# Antibody mutations against an RNA polymerase alpha domain protein

The target is an RNA polymerase alpha subunit C-terminal domain-containing protein from Hyphomicrobiales.

Target sequence (its residues carry no prefix): MPQVSQKRTKTGGGDTEDPLLTTCLPGWIARSLARSGIHRMSQLADMKNAELLKLAGIGPRSVEQIRSAIRKFKRNRTHVSAAQSKQ

Starting antibody Fv (heavy chain H:, light chain L:, each numbered sequentially): VH: QVQLVQSGAEVKKPGSSVKVSCKASGGIFSKYYYSWVRQAPGQGLEYLGWIVLLYGVEKYNEKFKGRVTITADKSTSTAYMELSSLRSEDTAVYYCARSAAYSSDSDDGLAYWGQGTMVTVSS VL: DVVMTQSPLSLPVTLGQPASISCRSSQSALYDDGNNYLYWFQQRPGQSPRRLIYKASNRASGVPDRFSGSGSGTDFTLKISRVEAEDVGVYYCMQEDDVSYTFGQGTKLEIK

Structure prediction before any mutation:
Amino acid sequence: MPQVSQKRTKTGGGDTEDPLLTTCLPGWIARSLARSGIHRMSQLADMKNAELLKLAGIGPRSVEQIRSAIRKFKRNRTHVSAAQSKQ
Amino acid sequence: QVQLVQSGAEVKKPGSSVKVSCKASGGIFSKYYYSWVRQAPGQGLEYLGWIVLLYGVEKYNEKFKGRVTITADKSTSTAYMELSSLRSEDTAVYYCARSAAYSSDSDDGLAYWGQGTMVTVSS
Amino acid sequence: DVVMTQSPLSLPVTLGQPASISCRSSQSALYDDGNNYLYWFQQRPGQSPRRLIYKASNRASGVPDRFSGSGSGTDFTLKISRVEAEDVGVYYCMQEDDVSYTFGQGTKLEIK
Repeated sequence: MPQVSQKRTKTGGGDTEDPLLTTCLPGWIARSLARSGIHRMSQLADMKNAELLKLAGIGPRSVEQIRSAIRKFKRNRTHVSAAQSKQ
Repeated sequence: QVQLVQSGAEVKKPGSSVKVSCKASGGIFSKYYYSWVRQAPGQGLEYLGWIVLLYGVEKYNEKFKGRVTITADKSTSTAYMELSSLRSEDTAVYYCARSAAYSSDSDDGLAYWGQGTMVTVSS
Repeated sequence: DVVMTQSPLSLPVTLGQPASISCRSSQSALYDDGNNYLYWFQQRPGQSPRRLIYKASNRASGVPDRFSGSGSGTDFTLKISRVEAEDVGVYYCMQEDDVSYTFGQGTKLEIK
């Protein structure tokens, strides 16, 4: 399968294709995830709820907000891919 | 209808362990959080930990780290709390309580409580 | 660590009069979804705790409308508009901080 050969390079405080968690989630959630080495949305995108709940400082309320952010992230990548394919 | 029915009172010696059960009815057992809270005589409420079986996750109050073990059995719809290395200060009523895992405002925040289990630790 | 402080700790009230219980938290209970994860419980003598209020201001099913909760962030209040004899007991606030629960010390309500 051909791979997607183009990724947006990171600019400033976050990559528009792979944003920093501090731009997508409340600060207290982003800080908890950072303690587990998770800093960008791509690191979260495929995690299941059980995996999220096992992370330090992450409980049911955080999981709800993380799920919402993952949905928004996946919609944005879909729109970016569609825009690129029109070229 | 939601019911949480706990095991009966226990009298224990210091240094031993106790295991309290909480049989739940109403809803899908594995999808709720089952929490344990205790109350020493004449004192306030103190959280011990919770479990959600659907995800195989349990969390504990750090105060009790290493002494509290929370488990559950889906086939009997029963949650358990075991407290080891018992001290006289562990004399309390132990409650189980249920809350929503992710979705229901009506089940939010320890919505249903068991009847309590008195555990007395004395020599 | 989250510290929940209730005031007063003892509340003698004349039957039929209003009562007010304060709960103050060292950590904001307000999440970005606009909800305050702050709860009130009643424990009558010899009984298990009973949830009265969830998410700061929502009355639980079967709770009389004389009970109301208010507040946001770090300061919360439970009010009883007209105290009845059955309201005797201890009232607890509780904050959920996502991974655990923290209770206030309790307020003992008694009829004068």

Every structure and effect described here is computed, not measured.

## H:Y55->A

H:Y55, in CDR-H2, lies against target N49, A50 and L53. Gain, loss or no change from alanine?

Prediction: No change. Alanine reaches only A50, but new contacts elsewhere, including H:W50 against P60, may compensate. The starting design remains the incumbent, the best so far, on which each mutant is built and against which it is judged.

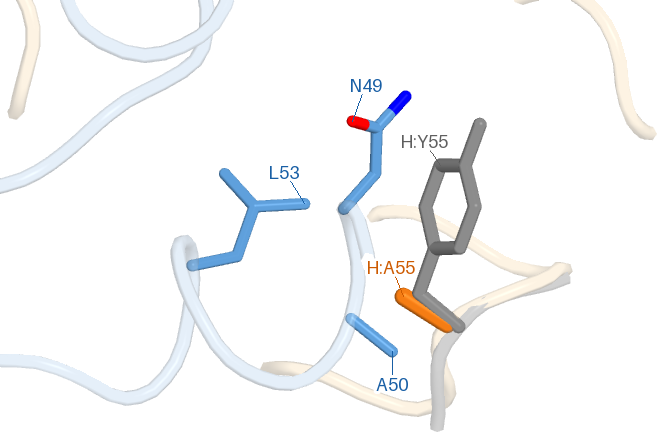
H:Y55->A beside N49, A50 and L53, with the old side chain gray, the new one orange and target residues blue. Here and below, any dashes link polar atoms that lie close in one sampled model; only those that persist from model to model count as bonds in the text.

## L:D98->T

L:D98, in CDR-L3, hydrogen-bonds to the backbone of G59, R61 and S62, and to the S62 side chain. How would binding shift with threonine?

Prediction: It would likely weaken. The modelled complex is too uncertain to read, though threonine plausibly cannot reproduce the carboxylate's hydrogen bonds.

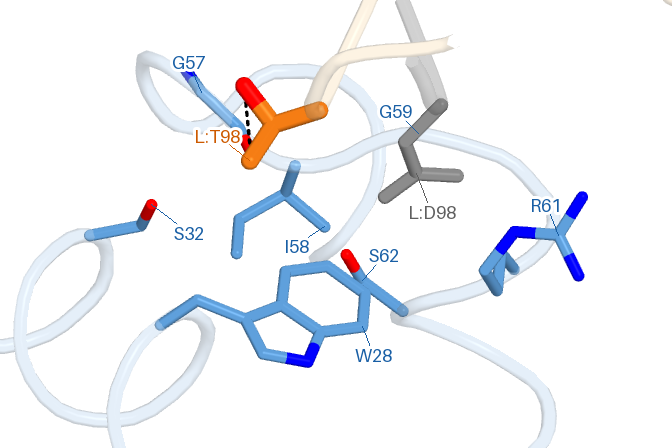
L:D98->T with target residues including G59, R61 and S62.

## H:Y33->W

H:Y33, in CDR-H1, rests on P60. Would we regret ordering tryptophan here?

Prediction: Not really; binding is about the same. Tryptophan also rests on P60, so either ring seems to serve. The incumbent stays.

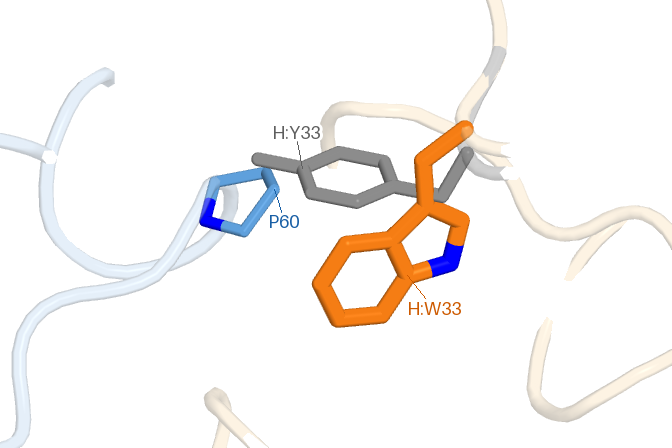
H:Y33->W beside P60, with the old binder laid onto the new pose.

## H:G56->E

H:G56, in CDR-H2, only grazes K54. Should glutamate be avoided?

Prediction: Not necessarily; it is neutral. Glutamate also just grazes K54 and forms no salt bridge, which may be why its charge adds nothing.

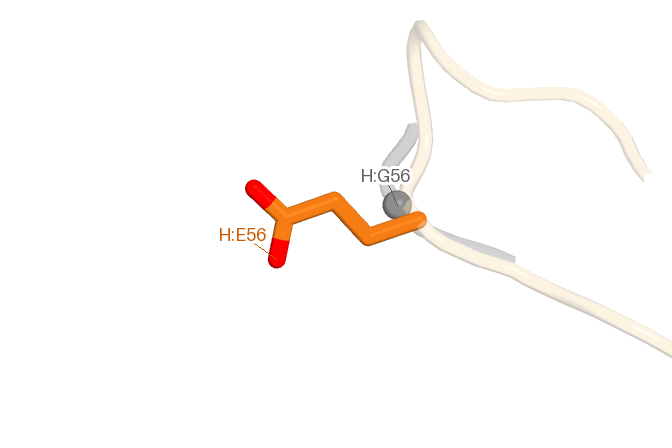
H:G56->E, with no target residue close enough to draw.

## L:V99->K

L:V99, in CDR-L3, sits against the target loop at G57 and I58. Does lysine strengthen binding?

Prediction: No, binding stays about the same. Lysine leans on P60 instead, its long hydrocarbon stem perhaps trading one nonpolar contact for another.

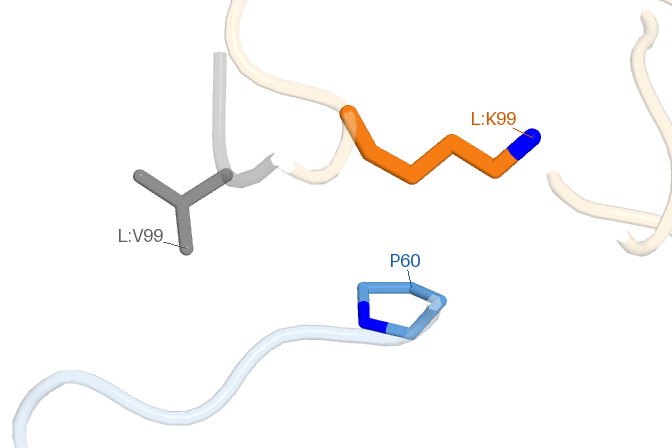
L:V99->K beside P60, with the old binder laid onto the new pose.

## L:E96->S

L:E96, in CDR-L3, lies against R61 and forms a salt bridge with it. Gain, loss or no change from serine?

Prediction: A large gain, and this mutant becomes the incumbent. Serine hydrogen-bonds to R61, the positive L:K55 is no longer close to that arginine, and H:V57 reaches A50. A smaller neighbor may let R61 settle more comfortably, outweighing the lost salt bridge.

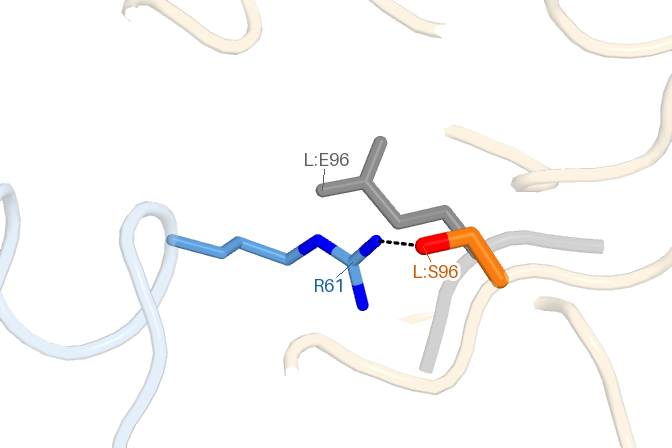
L:E96->S beside R61.

## H:Y33->I + H:A101->I + H:S103->P

H:Y33 rests on P60. In CDR-H3, H:A101 skims P60 and E64, while H:S103 hydrogen-bonds to E64 through backbone and side chain. How would binding shift with isoleucine, isoleucine and proline, respectively?

Prediction: It would probably strengthen, and all three mutations enter the incumbent. Both isoleucines only brush P60, proline lies against R61 and E64, and H:V52 meets L53. Nonpolar fit may improve, but this mutant cannot say which mutation helps.

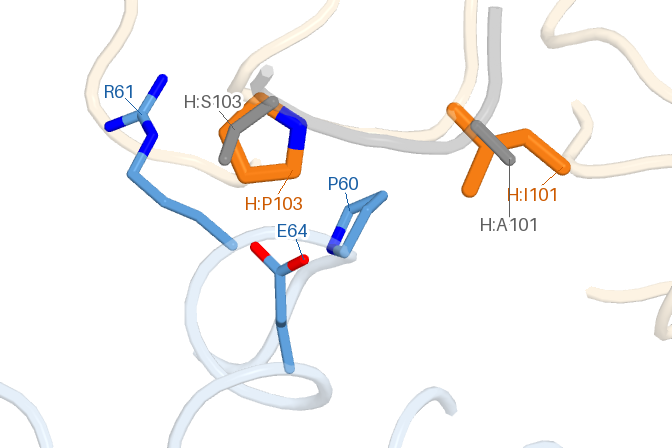
H:S103->P and H:A101->I near P60, R61 and E64.

## H:V52->Y + L:D32->Y + L:D98->T

H:V52 in CDR-H2 touches L53, L:D32 in CDR-L1 touches P26, and L:D98 bonds to G59, R61 and S62. Would we regret ordering the two tyrosines and the threonine?

Prediction: Probably; binding gets far worse. The tyrosines keep the old partners, but threonine retains only a backbone bond to G59 and contact with W28. Its earlier loss alone makes it a suspect, though the others may contribute.

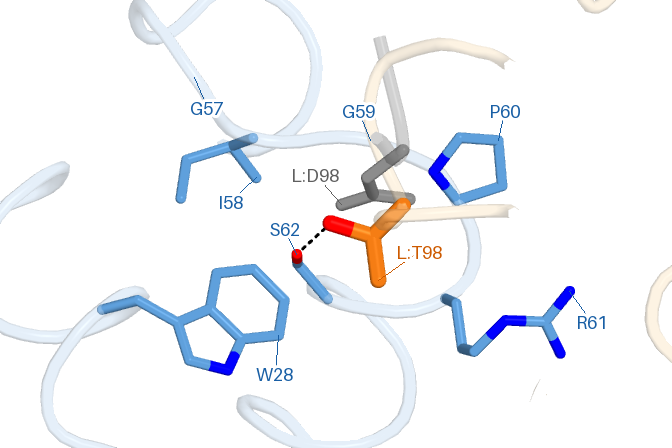
L:D98->T with target residues including W28, G59, R61 and S62.

## L:A60->S

L:A60, in CDR-L2, makes no consistent contact with the target. Should serine be avoided?

Prediction: Not necessarily; it is neutral. Serine finds no lasting target partner either, so the interface presumably does not notice.

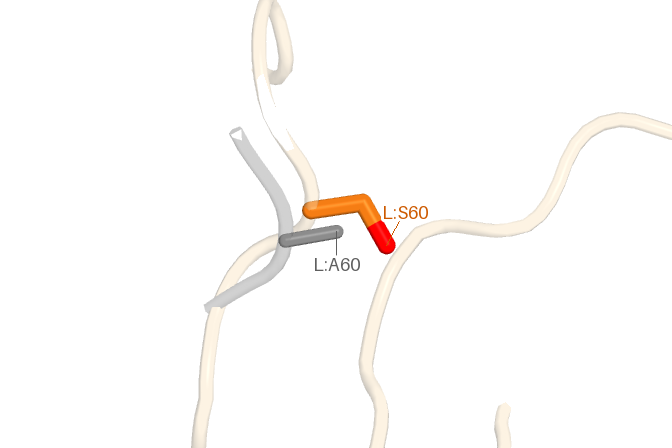
L:A60->S, with no target residue close enough to draw.

## H:I33->F + H:P103->K + L:D32->M

H:I33 brushes P60, H:P103 lies against R61 and E64, and L:D32 touches P26. Do phenylalanine, lysine and methionine together strengthen binding?

Prediction: No, binding gets weaker. Phenylalanine presses on P60 and methionine adds W28, but lysine hardly reaches E64, and H:V52 leaves L53. A positive charge near R61 may be unwelcome, although no mutation is isolated here.

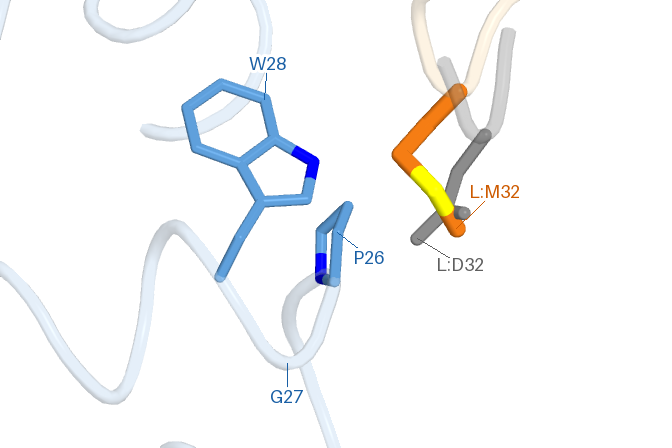
L:D32->M beside P26, G27 and W28.

## H:K59->Y

H:K59, in CDR-H2, hydrogen-bonds to the backbone of L53, L55 and I58. Gain, loss or no change from tyrosine?

Prediction: A large loss. Tyrosine has no stable hold on the target. Lysine's ammonium group probably suits the carbonyls exposed where a target helix ends, a cluster that one hydroxyl cannot satisfy.

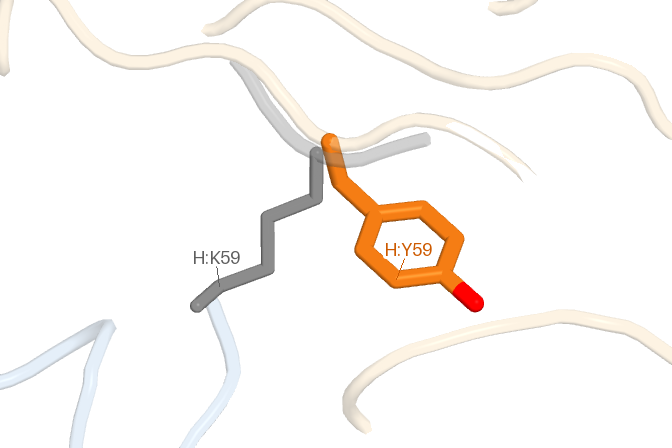
H:K59->Y, with the old binder laid onto the new pose and no target residue close enough to draw.

## H:P103->S

H:P103 lies against R61 and E64. How would binding shift on a return to serine?

Prediction: It would probably strengthen, making this the incumbent. Serine keeps the R61 contact and restores the hydrogen bonds to E64, which proline cannot donate. The earlier triple mutant's gain therefore seems to come from one or both isoleucines.

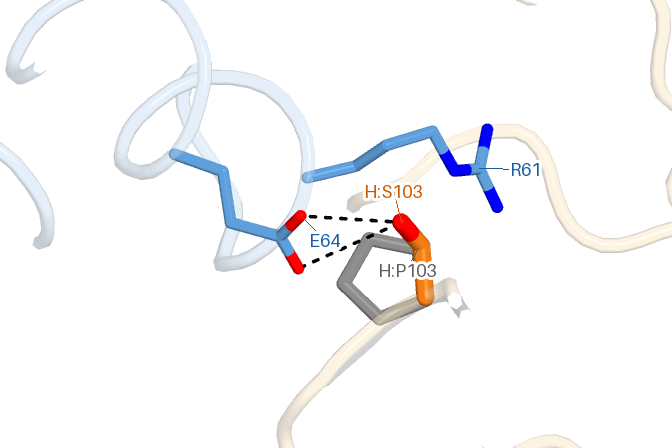
H:P103->S beside R61 and E64.

## L:D98->H

L:D98 touches W28 and bonds to the backbone of G59, R61 and S62. Would we regret ordering histidine?

Prediction: Probably; binding gets far worse. Histidine still bonds to G59 and the S62 side chain, but not to the backbone of R61 or S62. These residues lie at the start of a helix, whose exposed amides likely prefer a compact, negative group.

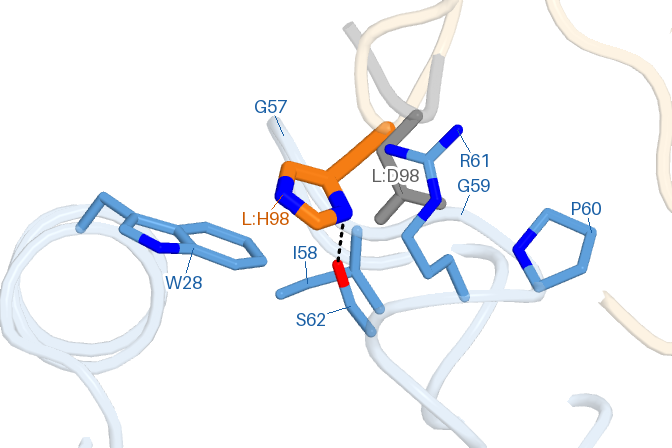
L:D98->H with target residues including W28, G59, R61 and S62.

## L:V99->N

L:V99 still sits against G57 and I58. Should asparagine be avoided?

Prediction: Yes, binding drops sharply. Asparagine scarcely meets either residue. Since lysine is tolerated in the starting design, what matters may be nonpolar surface, which valine and lysine's stem offer and a short amide lacks.

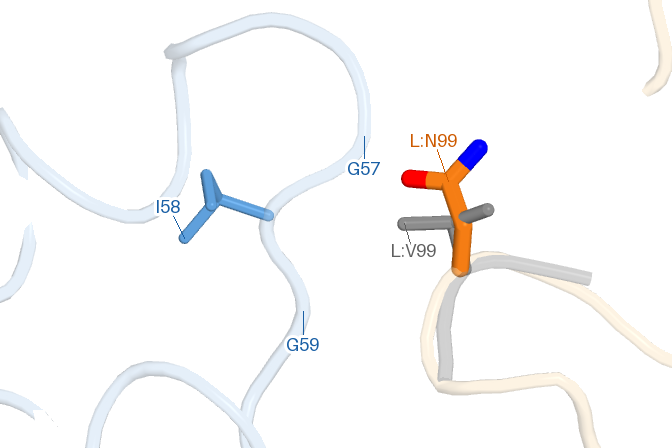
L:V99->N beside G57, I58 and G59.

## H:Y55->S

H:Y55 covers N49, A50 and L53, and in this incumbent also hydrogen-bonds to N49. Does serine strengthen binding?

Prediction: No, binding gets weaker. Only the A50 contact survives. Alanine is neutral in the starting design, which lacks the N49 bond, so the tyrosine may matter more now, or polar serine may fit less well.

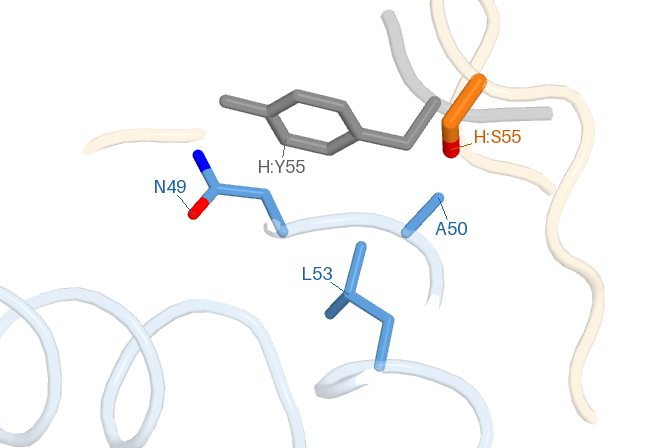
H:Y55->S beside N49, A50 and L53.

## H:S103->R

H:S103 touches R61 and hydrogen-bonds to E64. Gain, loss or no change from arginine?

Prediction: Loss. Despite its opposite charge, arginine only grazes E64, and the hydrogen bonds vanish. It may be too long for the site, or repelled by R61.

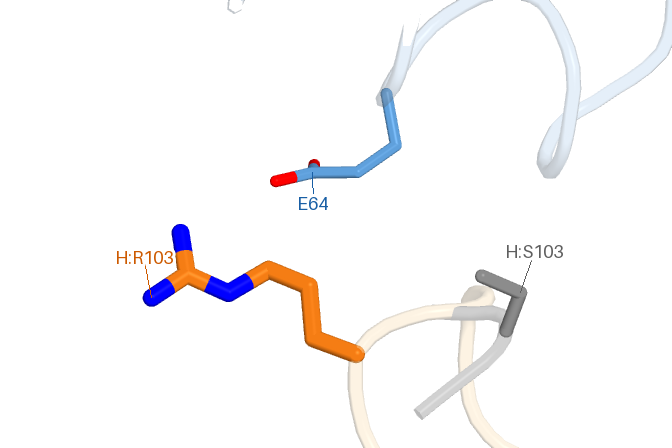
H:S103->R beside E64, with the old binder laid onto the new pose.

## H:V57->Y

H:V57, in CDR-H2, lies against A50, L53 and K54. How would binding shift with tyrosine?

Prediction: It would likely weaken greatly. Tyrosine keeps L53 and K54 but loses A50, while H:V52 leaves L53 and H:Y55 loses its N49 bond and A50 contact. The bulky ring probably disturbs how the loop sits on this helix.

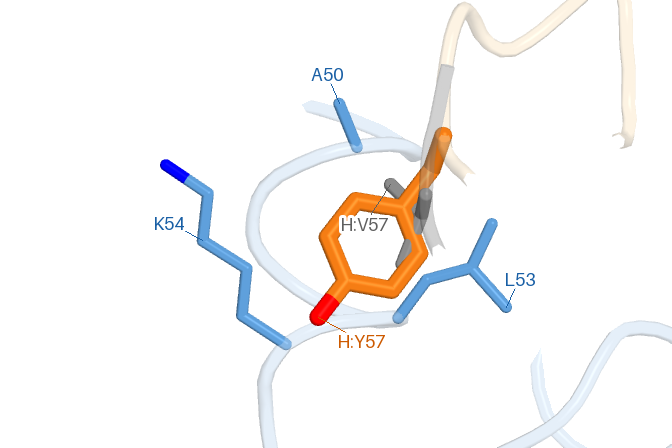
H:V57->Y beside A50, L53 and K54.

## H:S103->G + L:D32->S + L:D97->Q

H:S103 engages R61 and E64, L:D32 touches P26, and L:D97 in CDR-L3 skims R61. Would we regret ordering glycine, serine and glutamine, respectively?

Prediction: Probably; binding gets worse. Glycine keeps only the backbone bond to E64, L:S32 adds a hydrogen bond to Q65, and glutamine still skims R61. Losing the H:S103 hydroxyl may contribute, but the three effects cannot be separated.

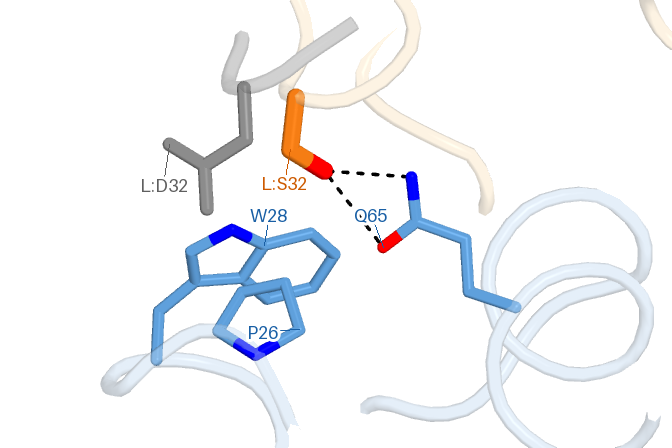
L:D32->S beside P26, W28 and Q65.

## What the target wants

The best design overall carries H:Y33->I + H:A101->I + L:E96->S. It is predicted to bind far better than the start, with moderate confidence in the modelled interface.

Its sequence: VH: QVQLVQSGAEVKKPGSSVKVSCKASGGIFSKYIYSWVRQAPGQGLEYLGWIVLLYGVEKYNEKFKGRVTITADKSTSTAYMELSSLRSEDTAVYYCARSAIYSSDSDDGLAYWGQGTMVTVSS VL: DVVMTQSPLSLPVTLGQPASISCRSSQSALYDDGNNYLYWFQQRPGQSPRRLIYKASNRASGVPDRFSGSGSGTDFTLKISRVEAEDVGVYYCMQSDDVSYTFGQGTKLEIK

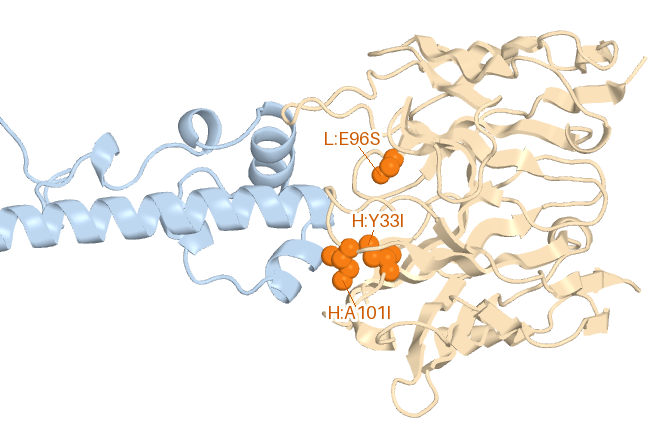
The whole final complex, target pale blue and binder pale orange, with side chains that differ from the start as orange spheres.

The predictions favor charged side chains matched to exposed target backbone: aspartate at L:98 for G59, R61 and S62, and lysine at H:59 for L53, L55 and I58. For the charged R61 and E64, they favor small hydrogen-bonding serines at L:96 and H:103 over long residues of opposite charge.

Around these anchors, they favor compact, nonpolar valines at H:57 and L:99, and tyrosine at H:55. The isoleucines at H:33 and H:101 are favored as a pair, though their faint contacts do not explain why.

The changes to avoid, because they are expected to weaken binding, are replacing either backbone anchor, adding a bulky ring at H:57, placing a long positive side chain at H:103, and putting a short polar one at L:99 or H:55.